The starting design was a 124-residue nanobody (VHH) against a carrier domain-containing protein from Flavobacteriaceae.

Target sequence, possibly a single domain: MQTETDTKTKVKNYIIESTFDDVEKIKDDTLIFEEGILDSMGLLFLIEFLQEEFNLTTSDEELVVENFQSINNIIAFIESKM

Starting nanobody: DVQLVESGGGLVQPGGSLRLSCAASGFINSILTMGWFRQAPGKEREFIGAISLIFGNTYYAVSEKGRFTISRDNSKNTLYLQMNSLRPEDTAVYYCAASRGLANYDDESNYNYWGQGTLVTVSS

Predicted starting complex, target first:
């Protein structure tokens, strides 16, 4: 069973639901912090989502914006931890 | 881009107090850590302290021993450094810095953005 599509759907839905921005502007490579879709508190809530949904733990060294700055980056991060 | 502007430096007598401010502007949503450094004449830049913008934790260099306090005003995107019991050896240019990451907060190489600095002189 392909889990990448399921993972992407879950992540994209989370990002869309956590913001009031225009859904059409959120692409897989949209830089969600630089575009103002999420801020530093949004990152904290994203980390909590990843723990609950994917059973992931994140170290301080992994808490850099580059790991979470787009849907593509978040998916790659999830896959690196599986 | 992120811009950092320090203010509040000046001349102060030994034993005095001073509060430095660092105003942050631009694309600040990606900043996870902010810190204060200083550089005295003829010395390397040294870490003073930092704050995590995610968790709110503050960290201080061991040498400060409770004389300095970092705080911030989220509504103004401003970081403060309160300095008490100042000594002549605290004379330095004080720098505000910002990082896109959380770890290694005491290493200046992990900071992506820097202010131009504000001079603090402690002298009679």
């Amino acid at each position: 069973m392909q889990t990448e599509t399921d993972t992407k759907t879950k992540v994209k839905n989370y990002i869309i639901e956590s913001t009031f921005d225009d859904v059409e502007k959120i692409k897989d490579d949209t830089l969600i912090f630089e575009e103002g879709i999420l801020d530093s508190m949004g990152l904290l809530f994203l980390i909590e989502f990843l723990q609950e949904e994917f059973n992931l733990t994140t170290s301080d060294e992994e808490l850099v914006v580059e790991n979470f700055q787009s849907i593509n980056n978040i998916i790659a991060f999830i896959e690196s931890k599986m | 881009d992120v811009q950092l502007v320090e203010s509040g430096g000046g001349l102060v007598q030994p034993g005095g107090s001073l509060r430095l401010s660092c105003a942050a502007s631009g694309f600040i949503n990606s900043i996870l850590t902010m810190g204060w450094f200083r550089q005295a004449p003829g010395k390397e830049r040294e870490f003073i302290g930092a704050i995590s913008l995610i968790f709110g934790n503050t960290y201080y260099a061991v040498s400060e021993k409770g004389r300095f306090t970092i705080s911030r005003d989220n509504s103004k995107n401003t970081l403060y450094l309160q300095m008490n019991s100042l000594r002549p050896e605290d004379t330095a240019v004080y720098y505000c810095a910002a990082s896109r990451g959380l770890a290694n907060y005491d290493d200046e190489s992990n900071y992506n953005y820097w202010g131009q600095g504000t001079l603090v002189t402690v002298s009679s």

Every structure and binding outcome here was computed, not measured. Numbering runs sequentially along each chain and follows no antibody scheme.

In the binder's CDR1, Asn29 rested on target Asp39, Ser30 on Val65, and Leu32 on Leu43 and Val65. In CDR2, Ile54 met target Ser40, and Phe55 lay against Leu44 and Leu63. In CDR3, Arg100 formed salt bridges with target Glu34 and Glu66 and a hydrogen bond to Gln69. Binder Arg100 and Leu102 paired backbone to backbone with target Val65 and Leu63, respectively, while Ala103 touched target Asp60 and Glu61.

## Candidate 1: F27K and S30T

In the model, F27K with S30T appeared to leave the nanobody far better at binding. In CDR1, Phe27 had only grazed target Glu34, whereas Lys27 formed a salt bridge with it. Thr30, a methyl group larger than serine, kept target Val65 and added Phe33 and Glu34. Either substitution could have driven the gain, and both entered the working design.

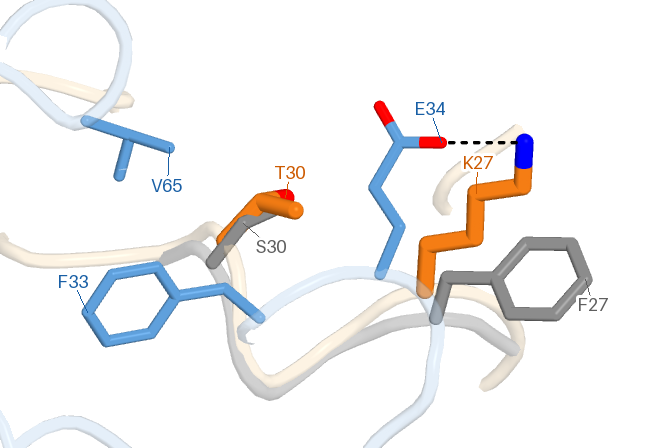
F27K and S30T near target Phe33, Glu34 and Val65, with old side chains gray, new ones orange and target residues blue. In every panel, a dashed line is a polar contact in that particular model; the text follows the consensus of the predictions, so the two can differ.

## Candidate 2: G101E

Given G101E, the candidate was expected to bind less well than the working design. In CDR3, Gly101 had skimmed target Leu63 and Val64. Glutamate packed against Val64, and binder Arg100 recovered a Glu34 salt bridge missing from the working design. Adding negative charge near an acidic surface may have outweighed those gains.

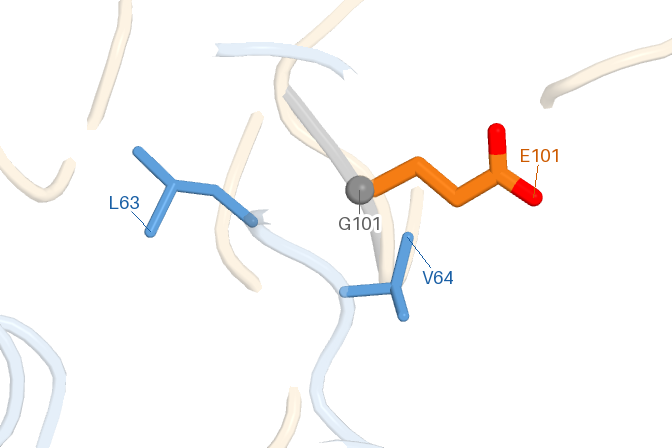
G101E beside target Leu63 and Val64.

## Candidate 3: L53R and R100I

With L53R and R100I, predicted binding strength shrank sharply. Leu53 in CDR2 had made a backbone hydrogen bond to target Ser40, and Arg100 had held target Val65. The candidate could not be placed reliably, so the cause remained unresolved.

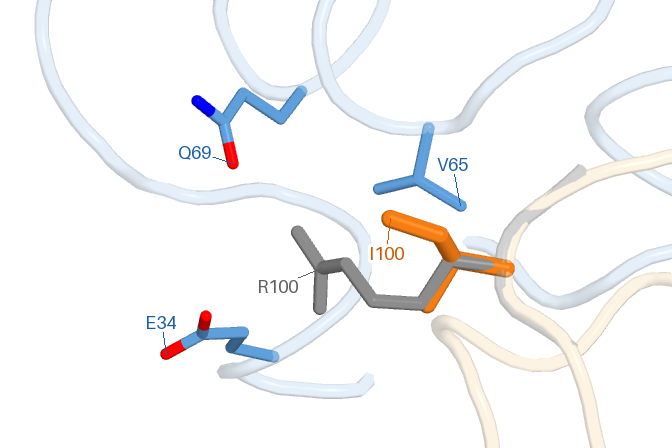
R100I overlaid on the earlier pose, with target Glu34, Val65 and Gln69.

## Candidate 4: L32H

The computed outcome of L32H was a much less stable complex. Leu32 had nestled among target Leu43, Val64 and Val65. No dependable pose emerged for the candidate, but a polar ring plausibly suited this hydrophobic patch poorly.

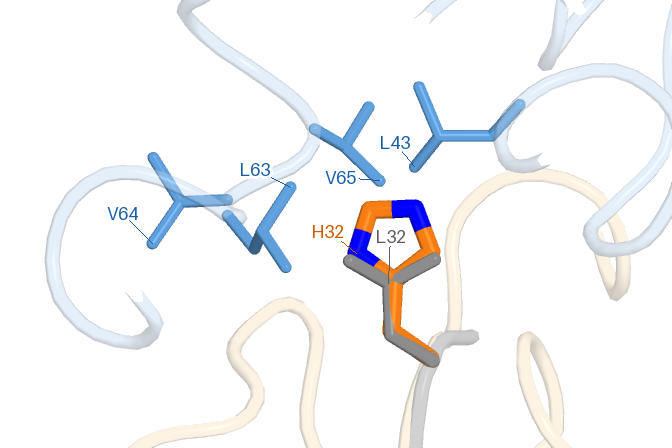
L32H overlaid on the earlier pose, with target Leu43, Leu63, Val64 and Val65.

## Candidate 5: R100W and A103K

Together, R100W and A103K left the modelled nanobody far worse at binding. These CDR3 positions had contacted target Val65 and the Asp60–Glu61 pair, respectively. Lysine might seem a natural partner for those acids, but the candidate's placement was uncertain, and its effect could not be separated from that of the bulky tryptophan.

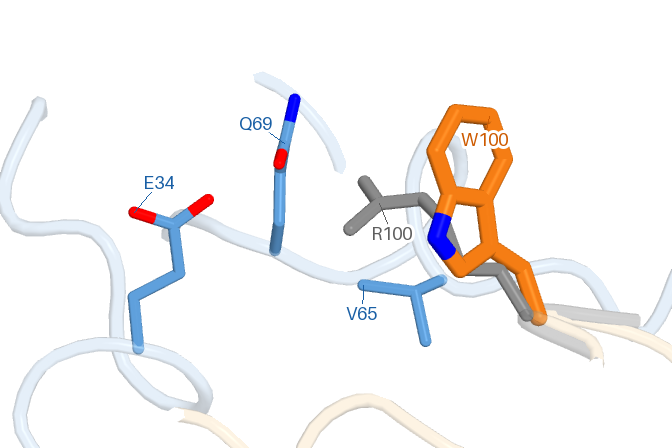
R100W overlaid on the earlier pose, with target Glu34, Val65 and Gln69.

## Candidate 6: N29S

Given N29S, the candidate was expected to surpass the working design in binding. Serine kept asparagine's contact with target Asp39 and added a hydrogen bond to the Phe33 backbone, which probably helped. Binder Leu32 also reached target Ser40, and the Glu34 salt bridge passed from binder Lys27 to Arg100. N29S was carried forward.

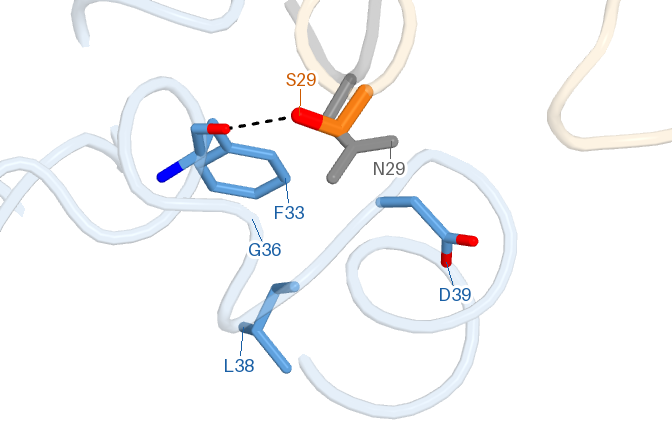
N29S among target Phe33, Gly36, Leu38 and Asp39.

## Candidate 7: S29G

For the S29G candidate, computed binding strength fell. Lacking a hydroxyl, glycine lost the hydrogen bond to target Phe33 and only brushed Asp39 and its neighbours. This suggested that serine offered more than small size.

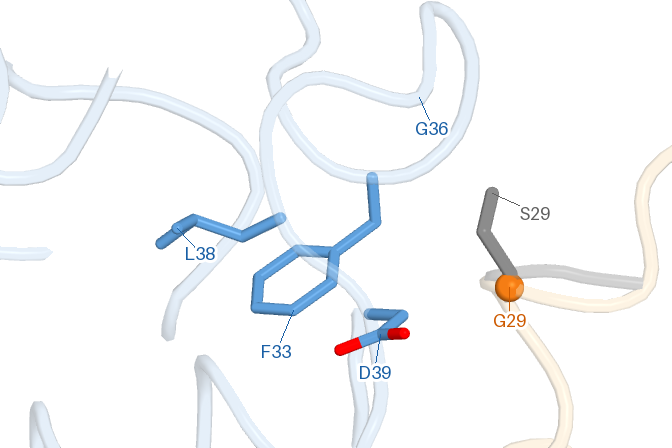
S29G with target Phe33, Gly36, Leu38 and Asp39.

## Candidate 8: I31F

The predicted outcome of I31F was an about equally stable complex. Both side chains at this CDR1 position scarcely reached target Ser40, so the ring apparently had little to engage. Ile31 stayed.

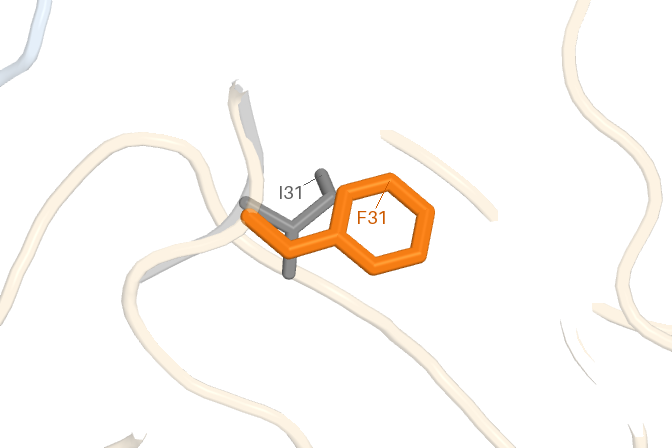
I31F, with no target residue close enough to draw.

## Candidate 9: T30Y

In the model, T30Y appeared to make binding far worse. Thr30 had fitted against target Phe33 and Glu34. Tyrosine may have been too large there, though the candidate gave no trustworthy pose to confirm this.

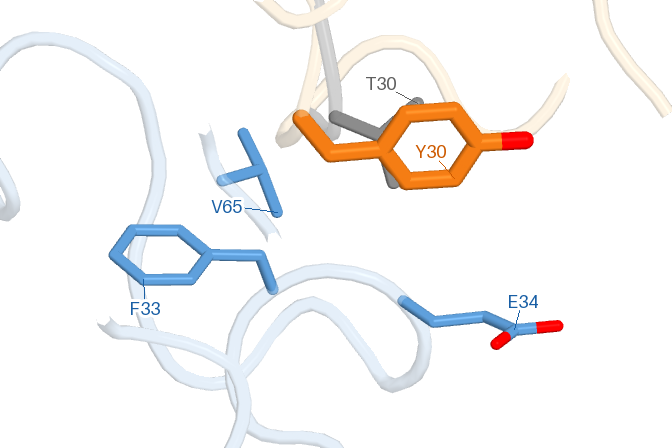
T30Y with target Phe33, Glu34 and Val65.

## Candidate 10: S29N and L53I

With S29N and L53I, binding was expected to fall short of the working design's. Asn29 touched target Phe33 and Asp39 without serine's hydrogen bond, and Ile53 lost the backbone bond to target Ser40, which binder Leu32 also left. New contacts from binder Thr30 to Val65 and Arg100 to Gln69 apparently did not compensate.

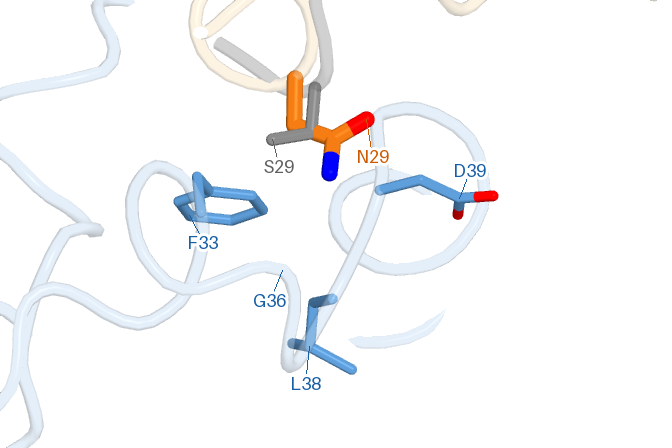
S29N near target Phe33, Gly36, Leu38 and Asp39.

## Candidate 11: T30K and I54T

For T30K with I54T, predicted binding strength dropped steeply. Lys30 kept threonine's contacts and added target Val65. It and binder Lys27 formed salt bridges with target Glu34, but binder Arg100 lost its own, and binder Asp1 brought a like charge near that glutamate. Thr54 kept target Leu44 while trading Leu63 for packing and a hydrogen bond at Ser40, and binder Leu102 lost a contact with Asp60. The new polar contacts seemed a poor exchange, though neither substitution was tested alone.

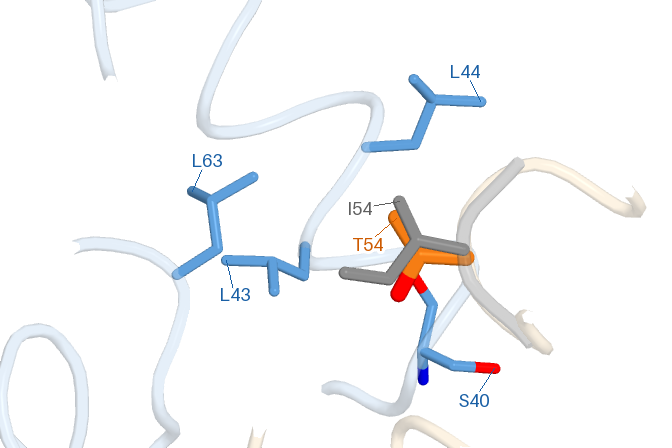
I54T with target Ser40, Leu43, Leu44 and Leu63.

## Candidate 12: S29N and G101S

The modelled effect of S29N with G101S was to destabilize the complex greatly. Ser101 packed against target Val64 where glycine hardly had, but Asn29 lacked the bond to target Phe33. Binder Leu32, Arg100 and Leu102 also lost their respective links to Ser40, Glu34 and Asp60, suggesting a disturbance across both loops.

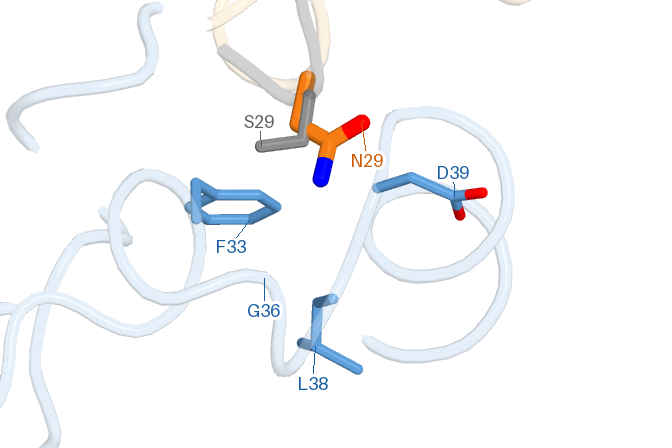
S29N beside target Phe33, Gly36, Leu38 and Asp39.

## Candidate 13: L53P

In the model, L53P appeared to leave a much poorer binder. The backbone hydrogen bond to target Ser40 vanished, and proline made no lasting contact. Binder Ile54 gained Ser40, while Leu102 lost target Asp60. Proline lacks an amide hydrogen and restricts the backbone, either of which could have mattered.

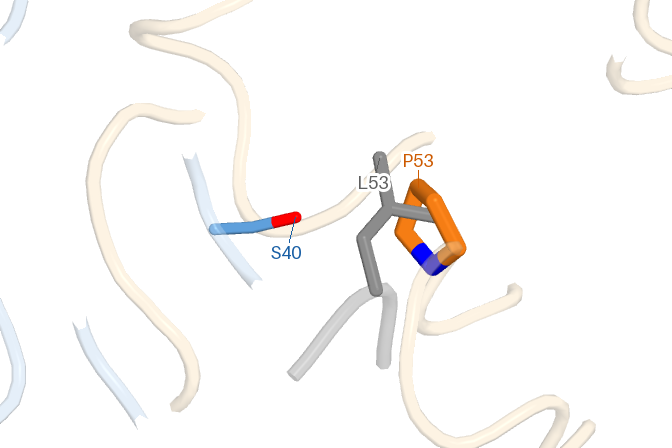
L53P beside target Ser40.

## Candidate 14: I54V

Given I54V, the candidate was expected to bind better than the working design. Isoleucine had lain against target Leu44 and Leu63, while valine met Ser40 and Leu44. The shorter, still hydrophobic side chain may have seated CDR2 more comfortably on that helix. I54V joined the working design.

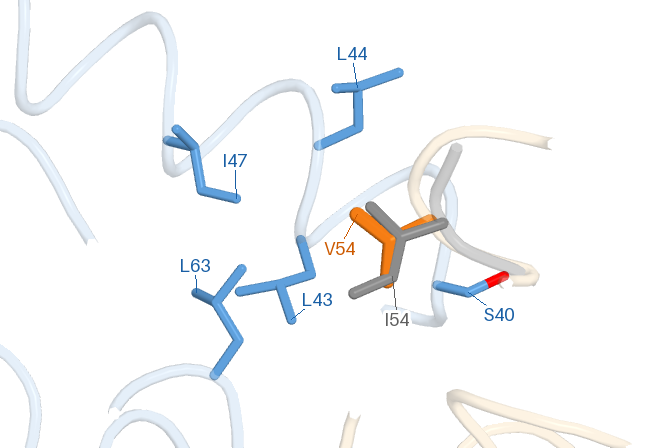
I54V with target Ser40, Leu43, Leu44, Ile47 and Leu63.

## Candidate 15: L102Q

For the L102Q candidate, predicted binding strength held about level. Glutamine preserved the packing and backbone hydrogen bond with target Leu63 and also touched Asp60. The main chain seemed more important here than a hydrophobic side chain. Leu102 was retained.

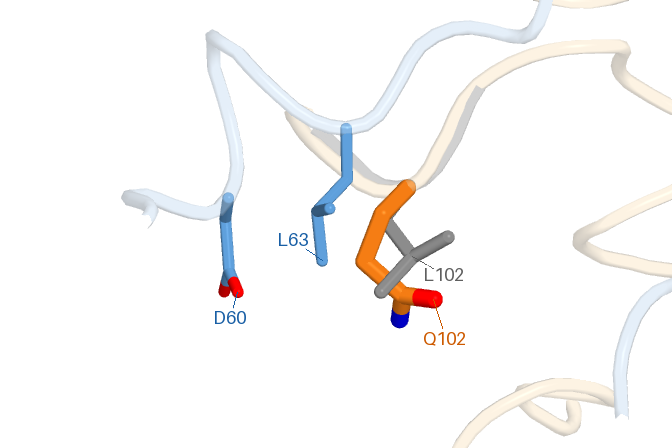
L102Q beside target Asp60 and Leu63.

## Candidate 16: S29N and L102P

The computed outcome of S29N with L102P was a strongly destabilized complex. Pro102 still touched target Leu63 but lost the backbone bond, consistent with its missing amide hydrogen. Asn29 bonded to the backbone of target Leu38 instead of Phe33, and binder Val54 left Ser40. Both substitutions may have contributed.

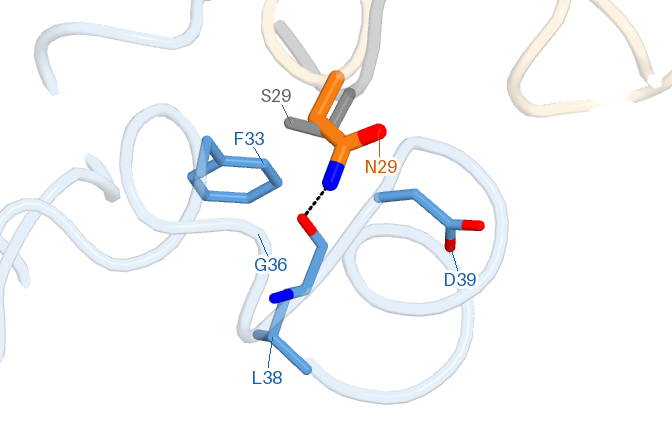
S29N among target Phe33, Gly36, Leu38 and Asp39.

## Candidate 17: L32Y

L32Y appeared to leave the modelled nanobody far worse at binding. Tyrosine kept target Ser40 and Leu43 but lost Val64 and Val65, and binder Ser29 lost its bond to Phe33. The larger ring probably fitted badly and shifted CDR1.

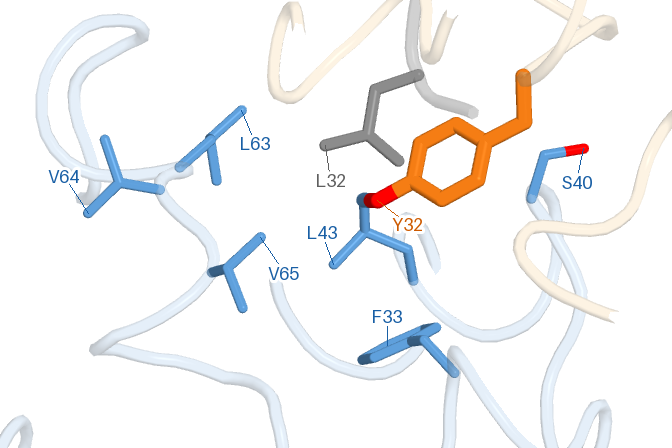
L32Y with target Phe33, Ser40, Leu43, Leu63, Val64 and Val65.

## Candidate 18: I31L

Given I31L, the candidate was expected to roughly equal the working design in binding. Like isoleucine, leucine made only glancing contact with target Ser40, as befitted a peripheral position. It was not adopted.

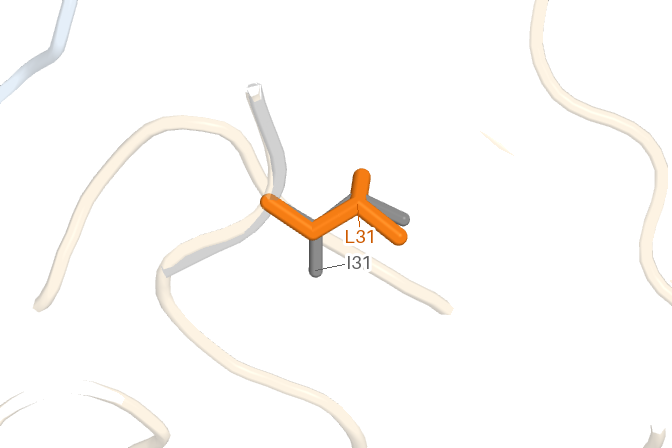
I31L, with no target residue near enough to show.

## Candidate 19: L53I

With L53I alone, predicted binding strength shrank greatly. As in candidate 10, the backbone hydrogen bond to target Ser40 gave way to a marginal contact. Isoleucine branches closer to the main chain than leucine and may have disfavored the geometry that bond needed.

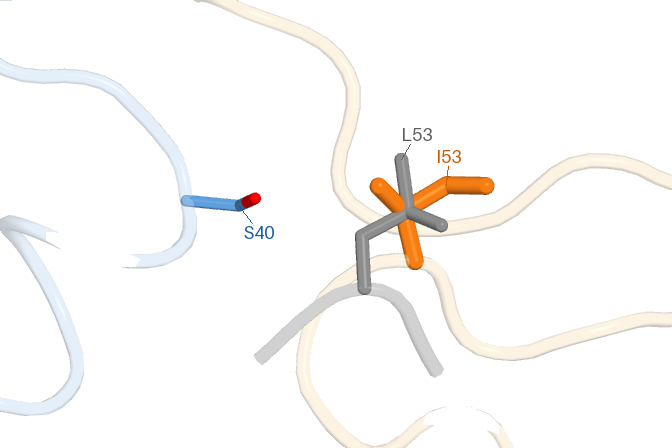
L53I beside target Ser40.

## The resulting design and the target's preferences

The best design was candidate 14, carrying F27K, N29S, S30T and I54V. Its interface was modelled with confidence, and it was predicted to bind far better than the start.

Final sequence: DVQLVESGGGLVQPGGSLRLSCAASGKISTILTMGWFRQAPGKEREFIGAISLVFGNTYYAVSEKGRFTISRDNSKNTLYLQMNSLRPEDTAVYYCAASRGLANYDDESNYNYWGQGTLVTVSS

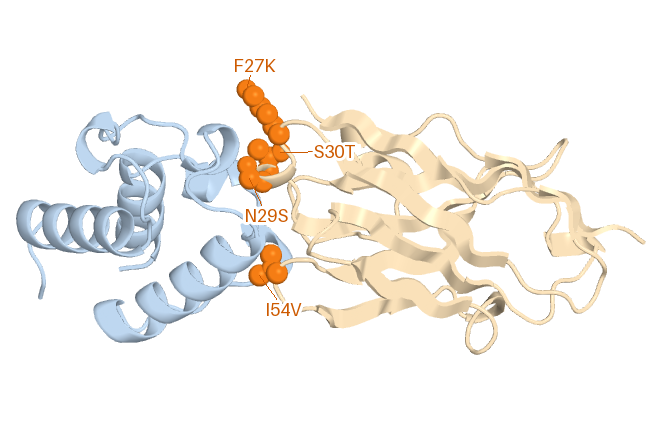
The whole final complex, with the target pale blue, the binder pale orange and side chains that differ from the start as orange spheres.

In CDR1, the predictions favored serine at 29, bonded to the target's Phe33 backbone, compact threonine at 30, and leucine at 32 against target Leu43, Val64 and Val65. Lys27 arrived with Thr30 but lay outside the final interface, and position 31 tolerated both hydrophobic replacements.

In CDR2, they favored Leu53, with its backbone bond to target Ser40, and small, nonpolar valine at 54. Phe55, never varied, covered target Leu44, Ile47 and Leu63.

In CDR3, the favored design kept backbone pairing with target Val65 and Leu63, glycine at 101, and leucine at 102, where glutamine served about equally. Arg100 bridged target Glu34 and Glu66, and Ala103 met target Asp60 and Glu61, though neither was varied alone.

The predictions argued against rings at binder positions 30 and 32, glycine at 29, proline or isoleucine at 53, and glutamate at 101. They also suggested caution with proline at 102 and with extra salt bridges gained at the expense of existing contacts.